# Reading a Nanobody Interface, One Substitution at a Time

Our target is a MarR family protein from Haladaptatus, possibly one domain of it: MHTERDDSESLPEARLHIEEGTNGRRAMAFLAANDGHAFTRSEIRDGTGISDGSIGSVLTRLADDGLLEHRGQYWTLSVEKMDEIDSEALLAELREEWNEGW

The binder is a nanobody, numbered straight through from its first residue, and it starts as: DVQLVESGGGLVNPGGSLRLSCAASGRTSNVLRYGWFRQAPGKEREFVVAINALDFTMDAVSLEGRFTISRDNAKNTVYLQINSLRPEDTAVYYCASLLRDDDSDDDDPSHYSYWGQGTLVTVSS

Folding the sequences together gives this model.
């Protein structure tokens, strides 16, 4: 968001930060690197290496926080949430990390 | 229900640092997010930082990265680290919690369910 608006409808801009080396970051990086696609729980588990005992709670907590959408058996990044926050730099960083690790 | 008690406020010099604490008790397992807000005299309460159940954090861009949230789950305590203090940071700082089934908008104070009493930070000139 740029400053040409006089605060009539704007909310304070906020940035999202995610600590390196966490399951939440791995899940976000996987989905960011493959945006435009929806994945099942098993596909995300297999793509990220998150344990079977952890993947469910990770996805549920991300969806509870509004970062993912869950439709049927499929999970995606929430486009609406990513547009509400200052996310471009973080998403680019996550995609880069994903591509470098492979 | 969740009870929140802030501490650590006080008088500091410009350029200084301060760490505030927020001790949480009650049904803390239902908390989706903790947030810090502040309110200067005569102004509206504004968002500072938040932390979710996966330790993802958010900060207000206007604060230029000077404010950092963290937590210690063993102590049920949330911290606010404030660096490079400026006189305009003088405010009452509030800890707040968002419980499950509320709106996901992190920076809107109307979406937080429980609030502490606040702790005053004064930055001298």
């Amino acid at each position: 968001m740029h400053t040409e608006r006089d605060d009539s409808e704007s909310l304070p801009e906020a940035r999202l930060h995610i600590e390196e080396g966490t399951n939440g970051r791995r899940a976000m990086a996987f989905l960011a690197a493959n945006d435009g696609h929806a994945f099942t729980r098993s596909e995300i588990r297999d793509g990220t290496g998150i344990s079977d005992g952890s993947i469910g709670s990770v996805l549920t907590r991300l969806a509870d926080d509004g970062l993912l959408e869950h439709r049927g058996q499929y999970w995606t990044l929430s486009v609406e949430k990513m547009d509400e926050i200052d996310s471009e730099a973080l998403l680019a960083e996550l995609r880069e990390e994903w591509n470098e690790g492979w | 229900d969740v009870q929140l008690v802030e501490s650590g406020g006080g008088l500091v010099n410009p350029g200084g640092s301060l760490r505030l604490s927020c001790a949480a008790s009650g049904r803390t397992s239902n908390v989706l997010r903790y947030g810090w807000f502040r309110q200067a005299p005569g102004k509206e309460r504004e968002f500072v930082v938040a932390i979710n159940a996966l330790d993802f954090t958010m900060d207000a861009v206007s604060l230029e990265g000077r404010f950092t949230i963290s937590r210690d789950n063993a102590k049920n305590t949330v911290y606010l680290q404030i660096n490079s203090l400026r006189p305009e940071d003088t405010a009452v700082y509030y800890c707040a919690s968002l419980l499950r089934d509320d709106d996901s908008d992190d920076d809107d104070p109307s979406h937080y369910s429980y609030w502490g009493q606040g702790t005053l930070v004064t930055v001298s000139s």

Every structure and every effect on binding described here comes from computation; nothing has been measured at the bench.

## CDR2 beside H17 and the helix

The first candidate carries two substitutions in CDR2, D55Q and T57H. In the starting design, the binder's D55 only grazes the target's H17, while T57 holds H17 through a backbone-to-backbone hydrogen bond. What would you expect from changing both?

The pair is predicted to be strongly deleterious, so the starting design stands. The model offers no dependable placement for the new side chains, so the contacts cannot explain the result or divide the blame.

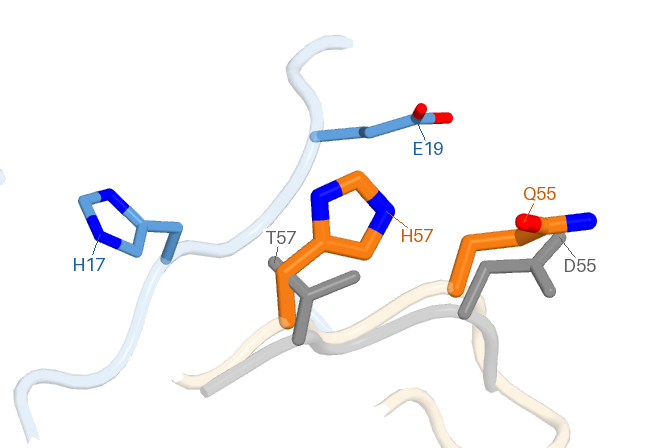
D55Q and T57H on the binder, with the old side chains in gray, the new ones in orange and the target's H17 and E19 in blue. These views use one predicted model apiece and draw its polar contacts as dashes; the discussion ignores those that don't recur across predictions.

Next come N52G and L54F, again together. N52 hydrogen-bonds to the target's D65 and packs against it. L54 lies against the target's R61 and L62.

This candidate is predicted to be deleterious, and it is set aside. G52 has little left to offer D65, and F54 keeps R61 but not L62. The pose also shifts, and the neighboring F56 loses I18, G24 and M28. Glycine has no polar side chain to replace asparagine's, which may contribute, but the two substitutions are not separated.

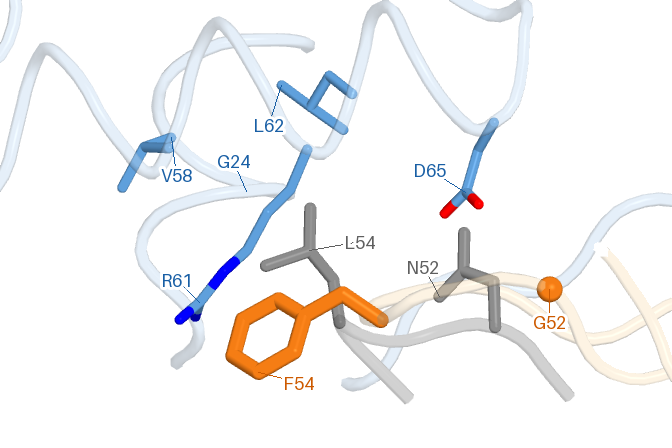
N52G and L54F beside the target's G24, V58, R61, L62 and D65.

## CDR3 and the charged neighbors

Now to CDR3, and R100Y. The binder's R100 forms a salt bridge with the target's D64, and tyrosine gives up that positive charge.

The substitution is predicted to be neutral, and the best design so far is still the starting one. Y100 packs on D64 and hydrogen-bonds to R61 in a slightly different pose. Those new contacts plausibly make up for the lost salt bridge.

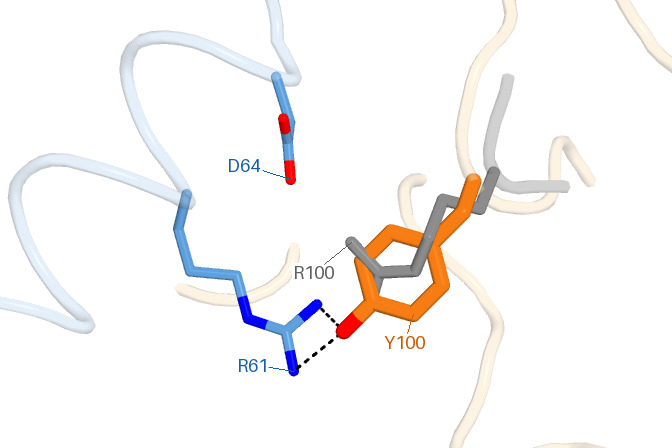
R100Y with the target's R61 and D64.

Back in CDR2, consider L54D on its own. The leucine being replaced packs on the target's R61 and L62, so an apolar side chain gives way to an acid.

L54D is predicted to be deleterious and goes no further. The modelled position of D54 is not reliable enough to read contacts from. A likely reason is simple polarity: a charged group is a poor substitute for leucine next to L62.

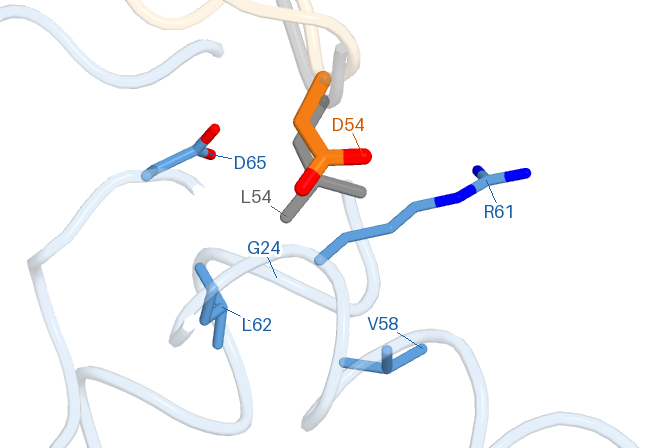
L54D near the target's G24, V58, R61, L62 and D65.

The next candidate joins R33Y in CDR1 to D59Y in CDR2. R33 makes a salt bridge with the target's D65. D59 makes one with R15, along with a backbone-to-backbone hydrogen bond to R15 and a hydrogen bond to H17.

Together they are predicted to be strongly deleterious, and neither is kept. No trustworthy arrangement emerges for either tyrosine. Both substitutions remove a charge that had an opposite partner on the target, which may well be the cause, though we cannot say which loss matters more.

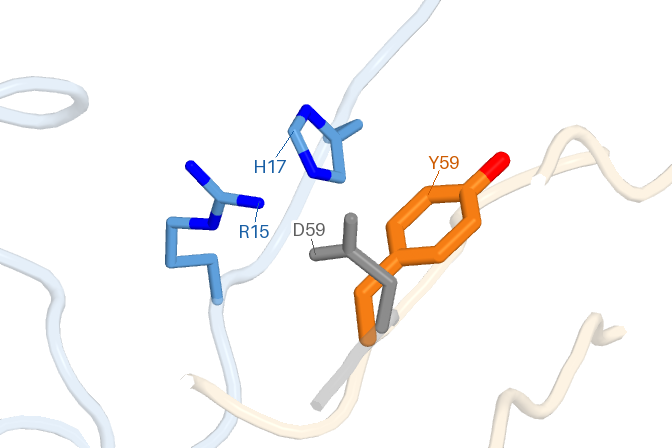
D59Y laid onto the earlier design's pose, with the target's R15 and H17.

## F56 and its apolar surroundings

F56, in CDR2, has the widest set of contacts in the starting design: the target's L16, I18, G24, M28, L62 and L67. The candidate is F56W, a larger aromatic in the same place.

It is predicted to be strongly deleterious, so phenylalanine stays. The model does not place W56 with any confidence. Tryptophan's extra bulk may be hard to fit among these residues.

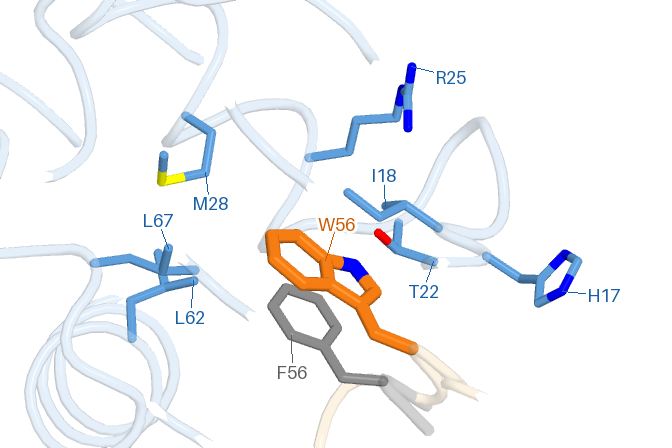
F56W with the target's H17, I18, T22, R25, M28, L62 and L67.

The same residue, with the same six neighbors, can also be made smaller. This candidate is F56I, which keeps the apolar character but drops the ring.

F56I is predicted to be neutral, and the best design so far does not change. I56 packs only on I18, the pose shifts, and M58 loses its packing on R15. With so many contacts gone, the contact picture does not explain why the prediction holds level.

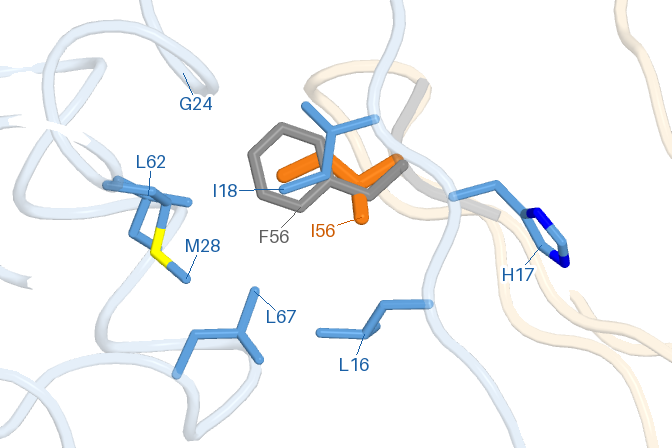
F56I with the target's L16, H17, I18, G24, M28, L62 and L67.

## The acids D64 and D65

We return to CDR3 with R100K. As before, R100 has a salt bridge to the target's D64, and this time the positive charge is retained on a different side chain.

R100K is predicted to be beneficial and becomes the best design so far. K100 keeps the salt bridge and also packs on D64. Keeping the charge while gaining that packing is a reasonable explanation.

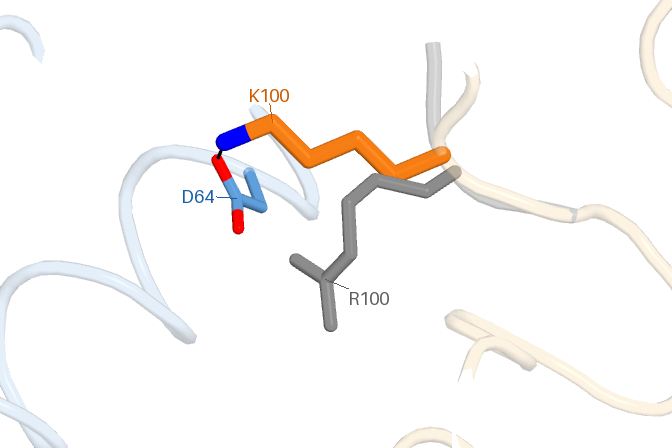
R100K with the target's D64.

On this new background comes N52R. N52 hydrogen-bonds to D65 and packs on it, and arginine would bring a positive charge to that acid.

The substitution is predicted to be deleterious, and N52 is retained. Yet R52 packs on D65, forms a salt bridge with it and hydrogen-bonds to its backbone. Elsewhere, the binder's D105 gains a salt bridge with the target's K81. On contacts alone this looks like an improvement, so they do not account for the result.

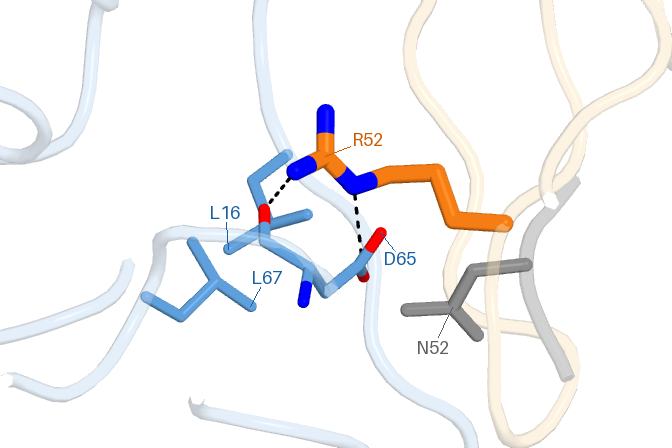
N52R with the target's L16, D65 and L67.

## Along the strand, from A14 to I18

The next candidate pairs F56L with T57Y. F56 still sits among L16, I18, G24, M28, L62 and L67, and T57 still has its backbone-to-backbone hydrogen bond with H17.

The pair is predicted to be strongly deleterious, leaving the R100K design in front. Neither new side chain is placed clearly enough to interpret, and nothing here separates the leucine's effect from the tyrosine's.

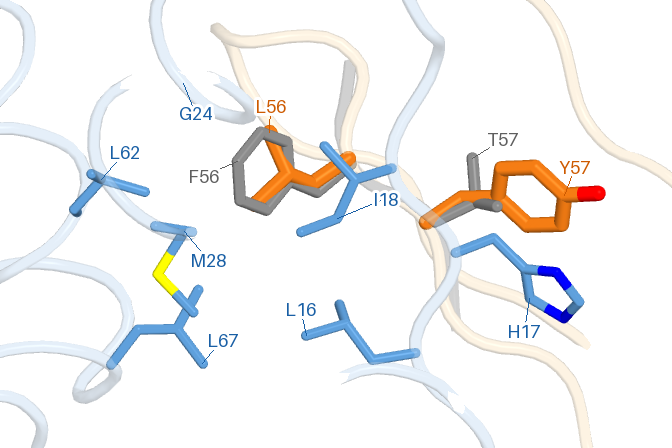
F56L and T57Y with the target's L16, H17, I18, G24, M28, L62 and L67.

T57Y appears again, now with D59N. The old T57 bonds to H17 through its backbone. The old D59 has its salt bridge and backbone-to-backbone hydrogen bond with R15, plus a hydrogen bond to H17.

This candidate is predicted to be deleterious, and it is dropped. Y57 keeps the backbone bond and adds packing on H17. N59 keeps both hydrogen bonds but loses the salt bridge, as a neutral side chain must. That lost charge pairing may explain the result, although T57Y could also contribute.

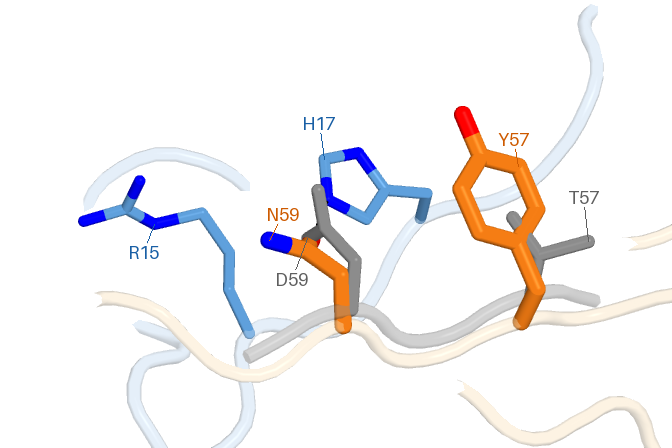
T57Y and D59N with the target's R15 and H17.

## CDR1 and the middle of CDR2

L32I in CDR1 now arrives with D106S in CDR3. L32 packs on the target's D64, whereas D106 has no steady contact with the target.

Together they are predicted to be beneficial, and both are carried forward with K100. I32 packs on D65 as well as D64, while S106 still has no steady contact. The broader packing may help, but the pair cannot tell us how much belongs to either substitution.

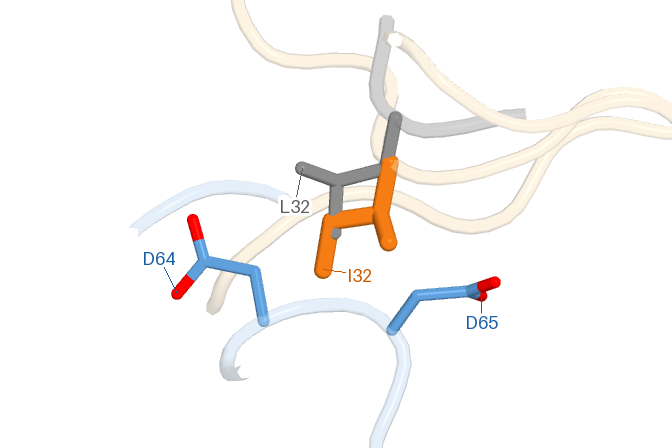
L32I with the target's D64 and D65.

A53I adds bulk in CDR2, where the small A53 packs on the target's R61.

It is predicted to be strongly deleterious, and alanine stays. I53 still packs on R61, and R33 even gains a hydrogen bond to the backbone of D65. The listed contacts give no reason for so large a drop; crowding by the bigger side chain is possible, but unproven.

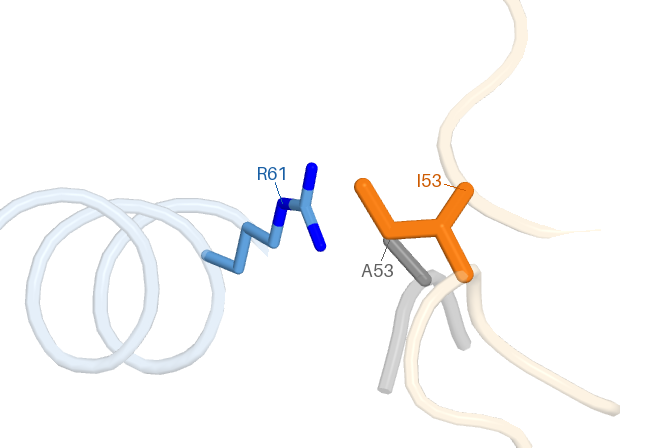
A53I with the target's R61.

Then comes M58Y. M58 packs on the target's A14, R15, L16 and I85, and tyrosine would bring both a ring and a hydroxyl group.

M58Y is predicted to be beneficial and joins K100, I32 and S106 in the best design so far. In a shifted pose, Y58 packs on A14, L16 and D65 and hydrogen-bonds to D65, giving up R15 and I85. R33 also gains a hydrogen bond to D65's backbone. Tyrosine's mix of aromatic surface and polar group plausibly suits this mixed patch.

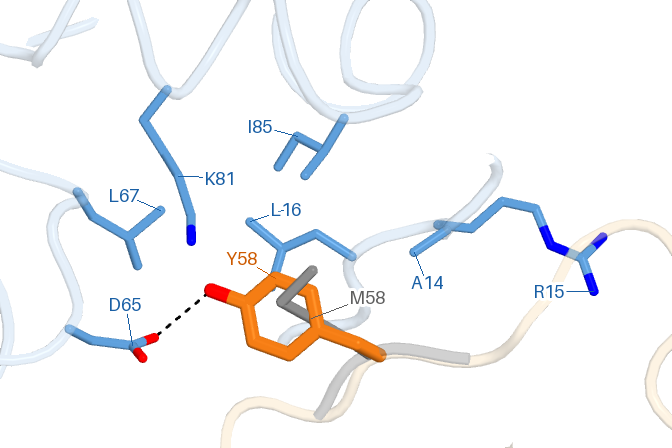
M58Y with the target's A14, R15, L16, D65, L67, K81 and I85.

## F56, N52 and L54 on the new background

With Y58 in place, F56W gets a second look. F56 has the same six target neighbors as at the start.

The substitution is predicted to be deleterious, and F56 remains. This time W56 is placed clearly: it keeps all six contacts and adds R25, while Y58 gains K81 and A53 loses R61. More contact does not mean a better prediction here; tryptophan's size may again carry a cost.

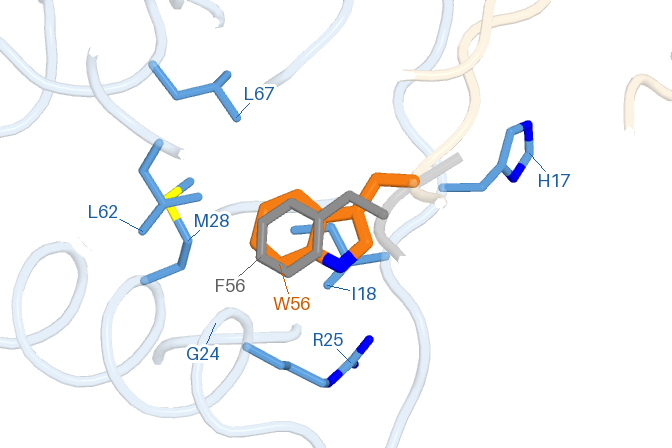
F56W with the target's H17, I18, G24, R25, M28, L62 and L67.

N52K puts a positive charge beside D65, where N52 supplies a hydrogen bond and packing.

It is predicted to be strongly deleterious, so N52 stays. K52 packs on D65 without a recorded salt bridge. The pose shifts, I32 loses D64, and R33 loses both its salt bridge and its hydrogen bond to D65. Two positive side chains near one acid may compete, which would fit this disruption.

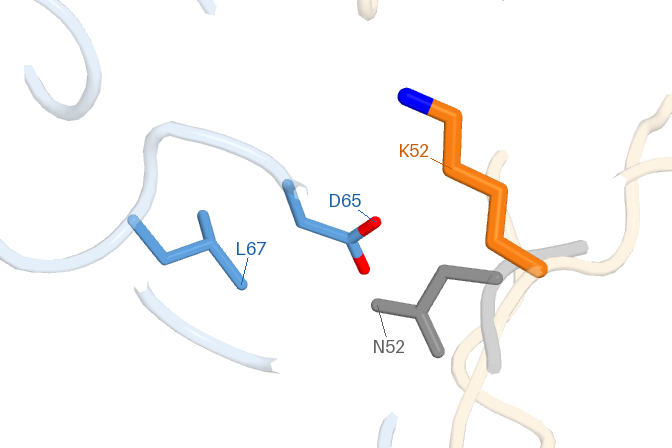
N52K with the target's D65 and L67.

The next candidate combines L54V and T57V. L54 packs on R61 and L62, and T57 keeps its backbone-to-backbone hydrogen bond with H17.

The pair is predicted to be strongly deleterious and is not adopted. Neither valine has a placement we can rely on, so the cause stays open.

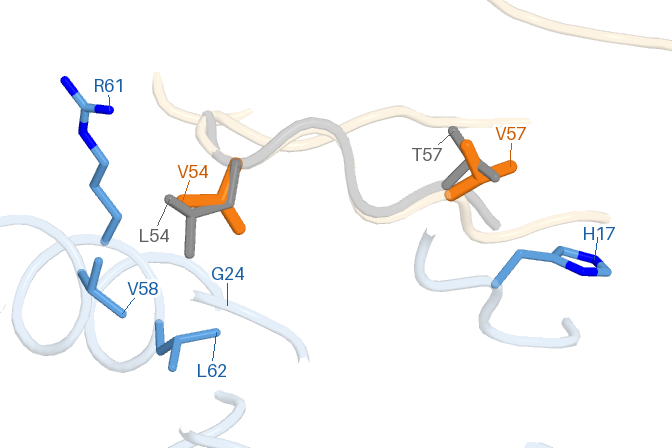
L54V and T57V laid onto the earlier design's pose, with the target's H17, G24, V58, R61 and L62.

That was the last candidate. The overall best design carries R100K, L32I, D106S and M58Y, and is predicted to be far better than the starting one: DVQLVESGGGLVNPGGSLRLSCAASGRTSNVIRYGWFRQAPGKEREFVVAINALDFTYDAVSLEGRFTISRDNAKNTVYLQINSLRPEDTAVYYCASLLKDDDSDSDDPSHYSYWGQGTLVTVSS

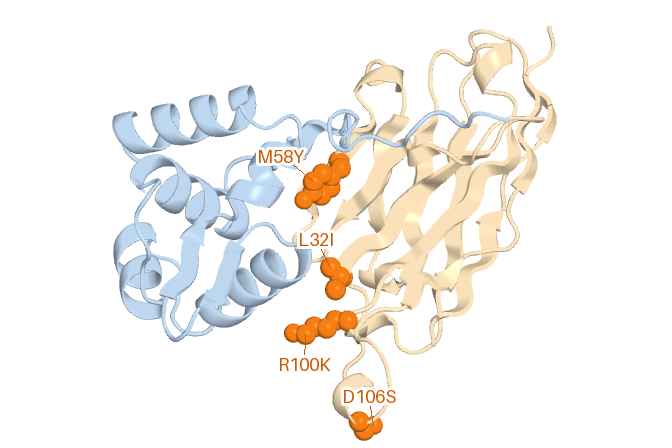
The whole complex, target in pale blue and binder in pale orange, with the side chains that differ from the start as orange spheres.

## What this target wants from a binder

The predictions favor a CDR2 that lies along the target's strand, with charged and polar partners for the acids D64 and D65. At position 56 they favor phenylalanine among the apolar residues. Isoleucine is tolerated in the one background tested, while tryptophan is disfavored in both of its trials.

At 58, tyrosine is favored for reaching both the strand and D65. At 52, asparagine is preferred, and adding lysine or arginine is best avoided despite the nearby acid. At 53, small alanine is favored over isoleucine. At 54, leucine is the safe choice: aspartate is disfavored, while phenylalanine and valine were tested only alongside other changes.

At 100, lysine is preferred, though the neutral result for tyrosine suggests a positive charge is not essential there. Keeping R33 and D59 charged looks sensible, since they pair with D65 and R15, but their substitutions never came alone. The same caution covers T57, whose contact runs through its backbone, and D55. Isoleucine at 32 is favored only as part of a pair with serine at 106.

The broader lesson is to match charge, size and polarity together, and not to trust a longer list of contacts by itself.